# Side-chain replacements in a minibinder against a BRCT protein

Our target is a BRCT domain-containing protein from Nicotiana attenuata.

Target sequence: MPFNLRDEDYELKYKTKLKGAVIRAKTYPQALLKGYDIHLAAHVHPPVGTLSAIVKSAGGNVIHGLDQVKDYSKTIFVACEEDMDEALSAVKKGIWTFSSDWFMSCIMKQELDLGAPQFAESL

Starting minibinder: EVSEEQREFFFALQLAALNSGADLSEFKLLKEYFSGDSSSSSFSSDSKSDYESLFRSYGIDDPEEKRRIVRETFDRFADILEEVD

Structure prediction before any mutation:
Amino acid sequence: MPFNLRDEDYELKYKTKLKGAVIRAKTYPQALLKGYDIHLAAHVHPPVGTLSAIVKSAGGNVIHGLDQVKDYSKTIFVACEEDMDEALSAVKKGIWTFSSDWFMSCIMKQELDLGAPQFAESL
Amino acid sequence: EVSEEQREFFFALQLAALNSGADLSEFKLLKEYFSGDSSSSSFSSDSKSDYESLFRSYGIDDPEEKRRIVRETFDRFADILEEVD
């Protein structure tokens, strides 16, 4: 069948309606990540350049290292296994640490899910 | 060739464009750009640049595959936008 994203698959995977996500994105531009500082691991997928553009579009601020954290409760590190040492450092400092899969899920559903399991929670 | 996960990334770019204030006319211009329609007006959309960067990152060089991905992600998205307008 075609490449097209089907509503049934979207609703099953993301637990929300596709039309609802589109409405949220259109109604609340630059709101999803407003007030958050986002650091992206160097080897994330999709690439860091793509994720940076998405962060800025959603109202977030891209920072360039864990040494730039000002408010730990408003900082998210998007981690990957290729940069595990940085992920462990972030977790040790108490920084919200999630995978790129988590980040893309938040964008796809247009909801910031800070209650999800963190990247290194079971380490 | 292109995974389901990679296809979702292209759809996520459309949601990000909405986060930046894009409207239906900008998405139609994006579709025309990748279709090779030279009658479209010149545009410098950040979405165009984001799509090309992602295609390059995943090694998608075939113009027909690019057109298909953009067309298929756009058609469902455009239908939704028309419903909410």

Every structure and binding effect described here is computed rather than measured.

## F9V and L15S

We begin with F9V and L15S in the binder's first helix, and predicted affinity falls sharply. F9 rests against target P46 and M104, whereas valine finds no lasting partner. L15 lies against target V22 and M108, but serine meets target I54 as the binder shifts. Losing hydrophobic bulk is the likely cause. The starting design remains our incumbent, the best so far and the basis for the next design.

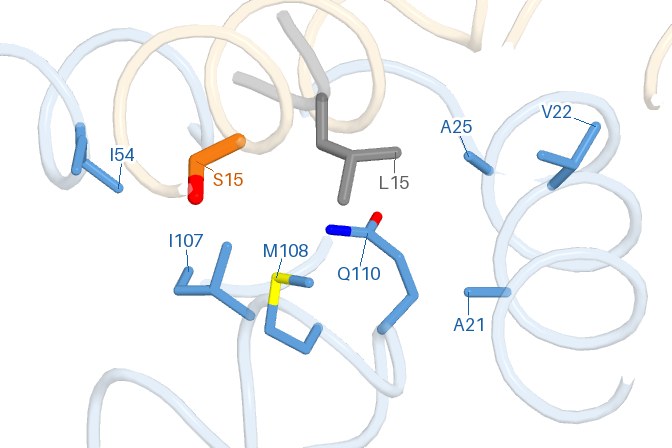
Binder L15S near target V22, I54 and M108, with the old side chain gray, the new one orange and target residues blue. These views use one predicted model apiece and draw its polar contacts as dashes; the description keeps to bonds found in a majority of the models.

## L15D and R76L

This design pairs L15D with R76L and comes out far behind in the prediction. It has no reliable placement, so we can reason only from the old contacts. Aspartate would bring charge to nonpolar target V22 and M108, while leucine in helix 4 cannot keep R76's salt bridge to target D7.

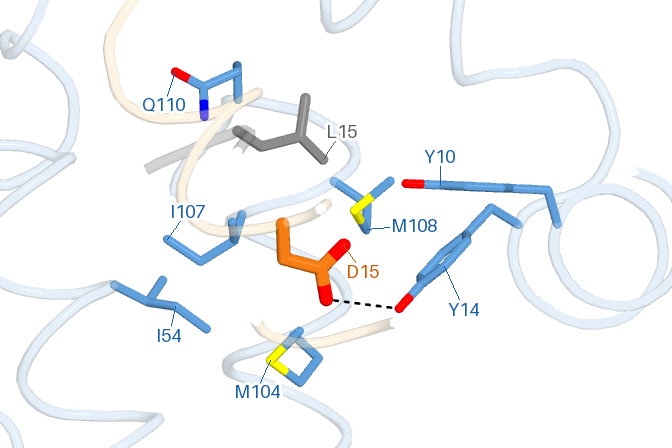
Binder L15D with target M104, I107 and M108.

## F11L, N19D and E83S

With F11L, N19D and E83S, the modelled interaction gets much weaker, and no convincing complex emerges. In the incumbent, F11 touches target L5, L18 and M108, N19 hydrogen-bonds to target Q110, and E83 pairs with target K19. Any of these could suffer: leucine is smaller, aspartate lacks the amide's hydrogen-bond donor, and serine has no charge.

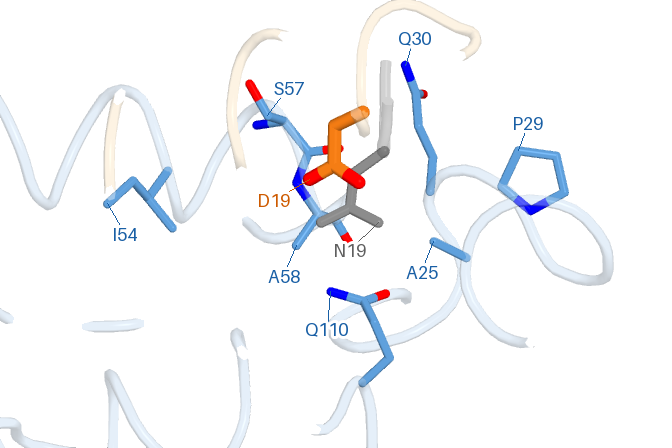
Binder N19D among target Q30, S57, A58 and Q110.

## A16R and L81M

Now take A16R with L81M, a design that underperforms badly in silico. Arginine keeps alanine's contact with target I54 and adds A53, while position 81 in helix 4 trades target V22 for K26. Meanwhile, binder F11 loses target L18 and M108. Perhaps the long arginine disturbs how helix 1 sits, though methionine may share the blame.

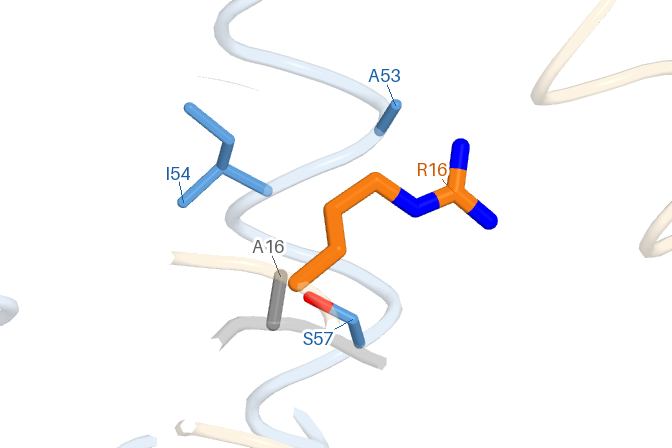
Binder A16R beside target A53, I54 and S57.

## L18E and D50E

Predicted affinity is far lower with L18E and D50E, and the binder's position is uncertain. Binder L18 normally covers target V22 and A25, whereas D50 in helix 3 only grazes target A53. A carboxylate on that nonpolar patch is therefore the likelier problem.

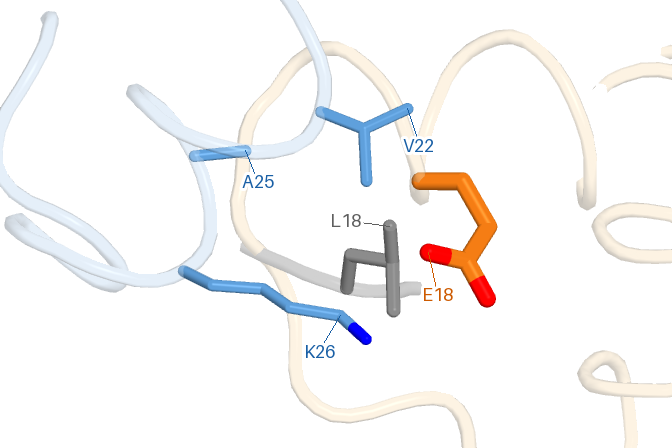
Binder L18E with target V22, A25 and K26.

## N19R and E72K

Combining N19R and E72K makes predicted affinity fall steeply. Arginine still hydrogen-bonds to target Q30 and Q110, but leaves target S57 and A58 for A25, Y28 and L32, and the backbone-to-backbone bond with Q30 disappears. In helix 4, lysine still touches target F3 but loses glutamate's hydrogen bond to its backbone. The new contacts apparently cannot make up for the original polar geometry.

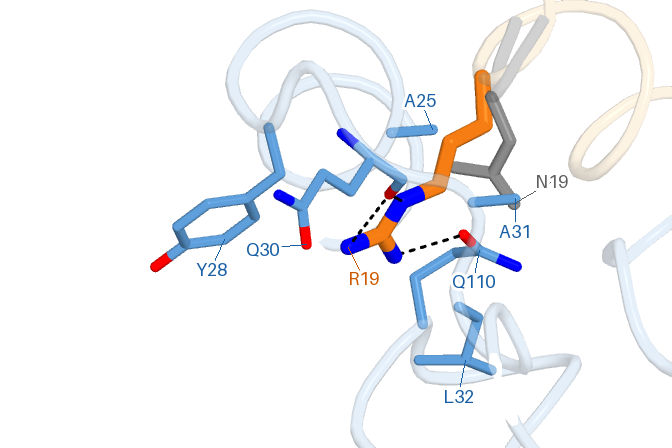
Binder N19R near target Y28, Q30, L32 and Q110, with the old binder overlaid on the new pose.

## S20L, I69L and E83Q

The design carrying S20L, I69L and E83Q lands far behind the incumbent in the prediction. We have no trustworthy arrangement to inspect. Chemically, it gives up S20's hydrogen bond to target S57 and E83's salt bridge to target K19, and reshapes a side chain that meets target F3.

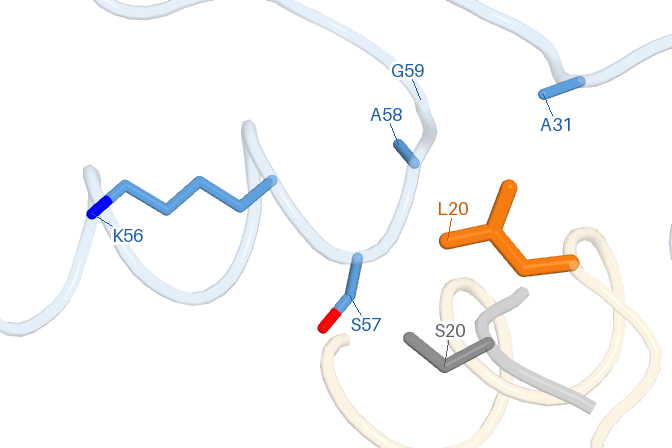
Binder S20L near target K56, S57 and A58.

## V2M, S20Y and Y58F

What about V2M, S20Y and Y58F? The modelled interaction gets far weaker, with no dependable binding mode. Binder V2 only brushes target F3, and Y58 skims the target's H45–P47 loop. Suspicion falls on position 20, where a bulky residue again displaces the serine bonded to target S57, but that replacement is never tested alone.

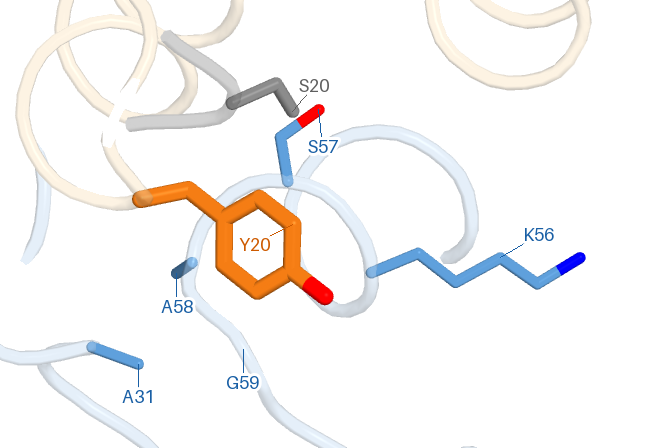
Binder S20Y near target A31, S57 and G59.

## A12G, L15F and R76E

Next come A12G, L15F and R76E, and this design outperforms the incumbent in silico. Where leucine reaches target V22 and M108, phenylalanine also reaches target L18, A21, A25 and Q110. Glycine, like alanine, makes only glancing contact with target M104, I107 and M108. E76 turns a salt bridge with target D7 into a meeting of like charges, and binder S20 loses its hydrogen bond.

The ring's fuller packing plausibly outweighs those costs, although we cannot separate the three replacements. All three carry forward in the new incumbent.

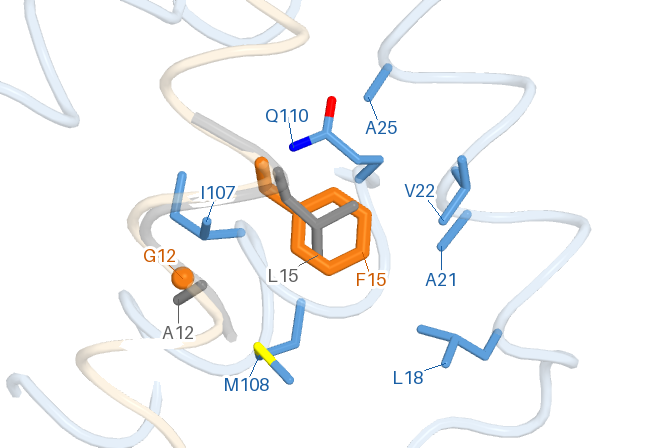
Binder L15F and A12G with target L18, V22, A25, M108 and Q110.

## G12S and A16L

Adding G12S and A16L leaves predicted affinity much lower. Serine remains at the edge of contact, and leucine lies against target A53, I54 and S57. However, binder L13 loses target I54, and N19 loses its bond to target Q110. As with arginine, extra bulk at position 16 may cost neighbouring residues their contacts.

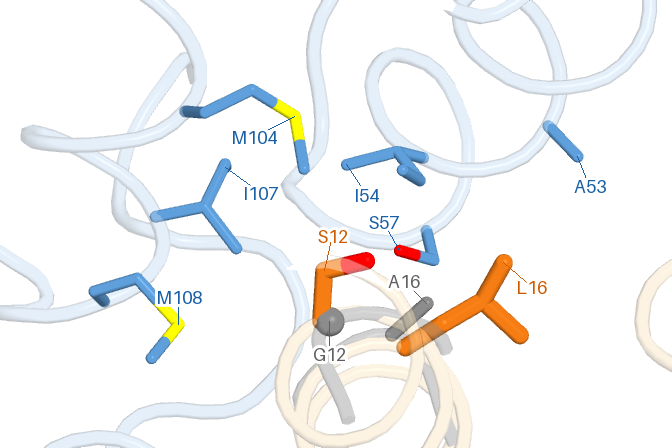
Binder A16L and G12S with target A53, I54, S57 and M104.

## L18F and I80R

With L18F and I80R, the design heavily underperforms in silico and cannot be placed with confidence. Binder I80 normally nestles against target L18, K19 and V22, so arginine would bring positive charge to a largely nonpolar site beside a lysine. Phenylalanine may also be too large for the spot against target V22 and A25.

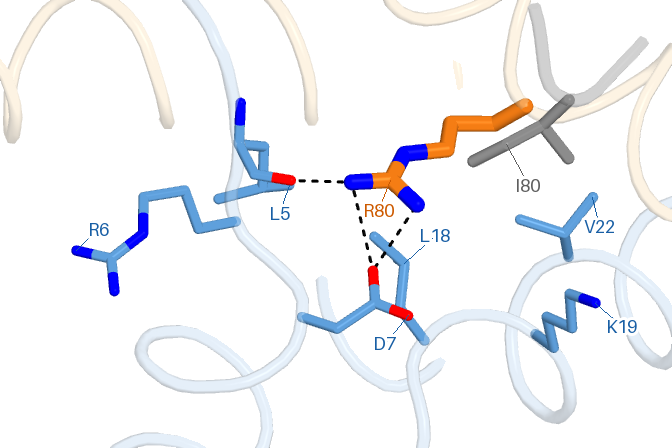
Binder I80R near target L18, K19 and V22.

## E4D and E8D

Shortening two helix 1 acids through E4D and E8D leaves predicted affinity about the same. Position 4 has no stable partner either way. D8 keeps the hydrogen bond to target Y14 and the contact with M108, and forms a salt bridge with target K13. The shorter acid seems adequate, but the incumbent stays.

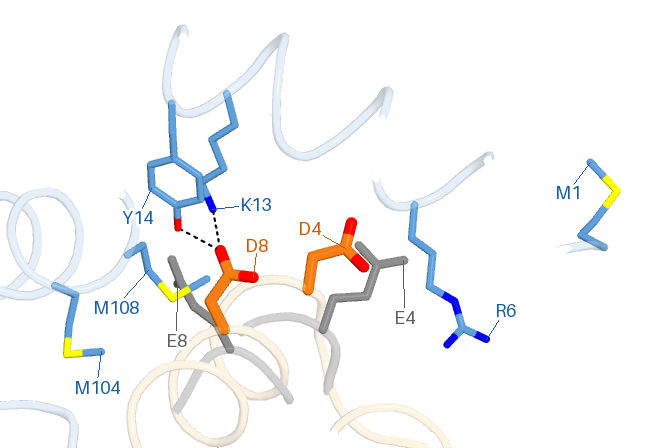
Binder E8D and E4D with target K13, Y14 and M108.

## L13M and I80V

The modelled interaction gets weaker with L13M and I80V. Methionine fails to hold leucine's contact with target I54, while valine retains target L18, K19 and V22. That points toward position 13, though the smaller valine could also fit less snugly.

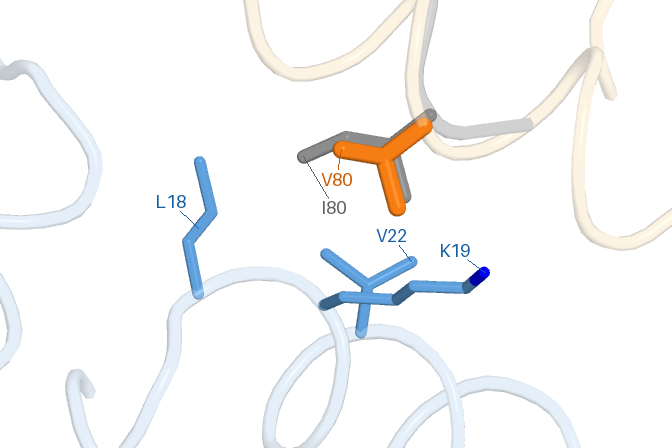
Binder I80V against target L18, K19 and V22.

## F11K and L18I

Together, F11K and L18I come out roughly level with the incumbent in the prediction. Lysine keeps target M108, presumably through its aliphatic stem, but loses target F3. Isoleucine keeps target A25 and exchanges V22 for K26. Binder L13 and N19 lose contacts too, so the contacts do not readily explain the tie. Neither replacement is kept.

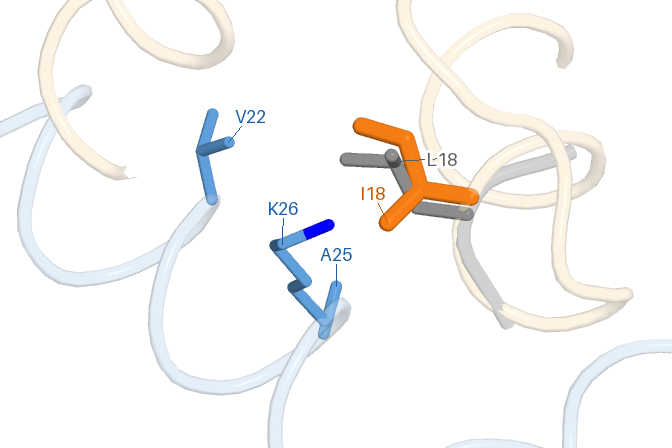
Binder L18I beside target V22, A25 and K26.

## F11A, F15Y and L54S

For F11A, F15Y and L54S, predicted affinity falls a long way, and the docking is unresolved. Alanine removes a ring that meets target F3 and M108, and serine removes helix 3's leucine from target T50. Tyrosine adds a hydroxyl to the mostly hydrophobic site around position 15. Each could contribute.

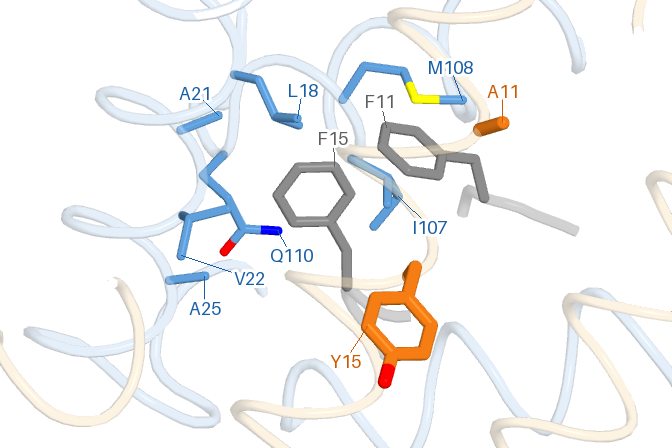
Binder F15Y and F11A with target L18, V22, I107 and M108.

## F15V, A16S and D50Q

The design with F15V, A16S and D50Q comes out behind in the prediction. Of phenylalanine's partners, valine keeps only target Q110. Serine still meets target I54, and glutamine remains peripheral. The binder shifts, and N19 loses its backbone bond to target Q30. This fits the idea that the ring at position 15 anchors helix 1.

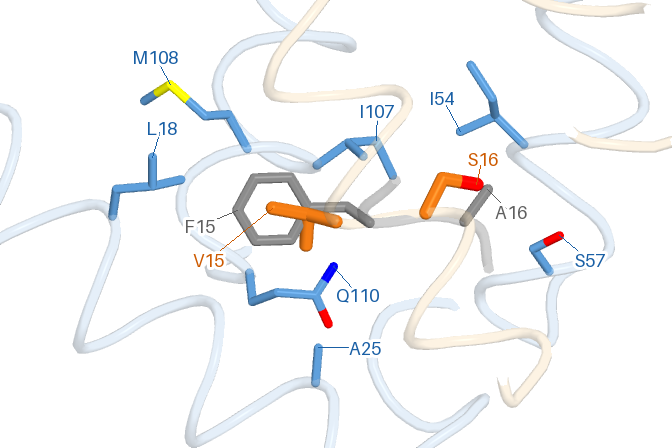
Binder F15V and A16S with target A25, I54, M108 and Q110.

## F9Y and D50N

With F9Y and D50N, predicted affinity rises. Tyrosine touches the same target residues as phenylalanine, H45, P46 and M104, and asparagine, like aspartate, hardly reaches target A53. Elsewhere, binder E8 and F11 gain packing against target Y14 and Y10 respectively, and binder E5 no longer sits near the like charge of target D101. A subtle resettling may help, but the replaced residues' own contacts do not explain the gain. Both replacements enter the new incumbent.

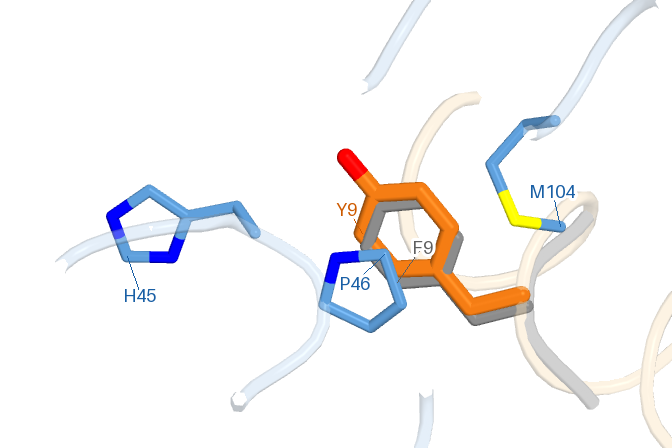
Binder F9Y against target H45, P46 and M104.

## E8D, S44N and S57A

Introducing E8D, S44N and S57A leaves the modelled interaction essentially unchanged. D8 preserves the salt bridge to target K13 and the contact with M108, and hydrogen-bonds to target Y14 instead of leaning on it. Binder loop position 44 has no regular partner, and binder position 57 only skims target P47, before and after. We keep the incumbent.

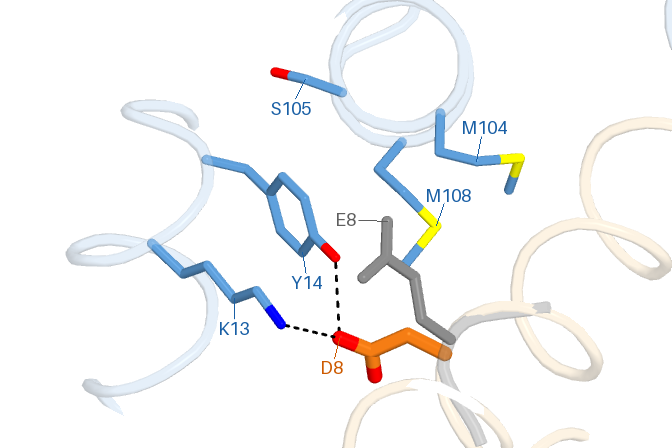
Binder E8D with target K13, Y14 and M108.

## A12G, L15F, R76E, F9Y and D50N together

The best design overall carries F9Y, A12G, L15F, D50N and R76E. Its predicted affinity is far higher than the starting design's, and its interface is modelled with confidence.

Final sequence: EVSEEQREYFFGLQFAALNSGADLSEFKLLKEYFSGDSSSSSFSSDSKSNYESLFRSYGIDDPEEKRRIVRETFDEFADILEEVD

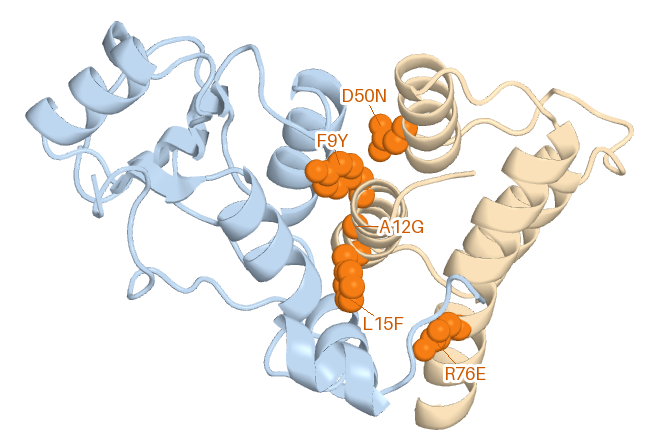
The whole final complex, with the target pale blue, the binder pale orange and side chains that differ from the start as orange spheres.

So what does this target want? Because replacements always come in groups, our assignments to single positions are inferences. The predictions favor a hydrophobic face on binder helix 1, centred on phenylalanine at 15 against target L18, A21, V22, A25, I107 and M108. Around it they favor an aromatic at 9 by target P46 and M104, leucine at 13 and a small alanine at 16 against target I54, and an aliphatic residue at 18. For polar contacts, they favor asparagine at 19 by target Q30 and Q110, and accept either acid at 8 beside target K13.

On helix 4, they favor E72 bonding to the backbone of target F3, a branched hydrophobic residue at 80, and E83 paired with target K19. The salt bridge to target D7 appears dispensable, as does the ring at binder position 11 when lysine takes its place.

Designs fare worse in the predictions when they make binder position 15 smaller or more polar, enlarge 16 or 20, or put charge at 18, 19 or 80, so those are the replacements to avoid.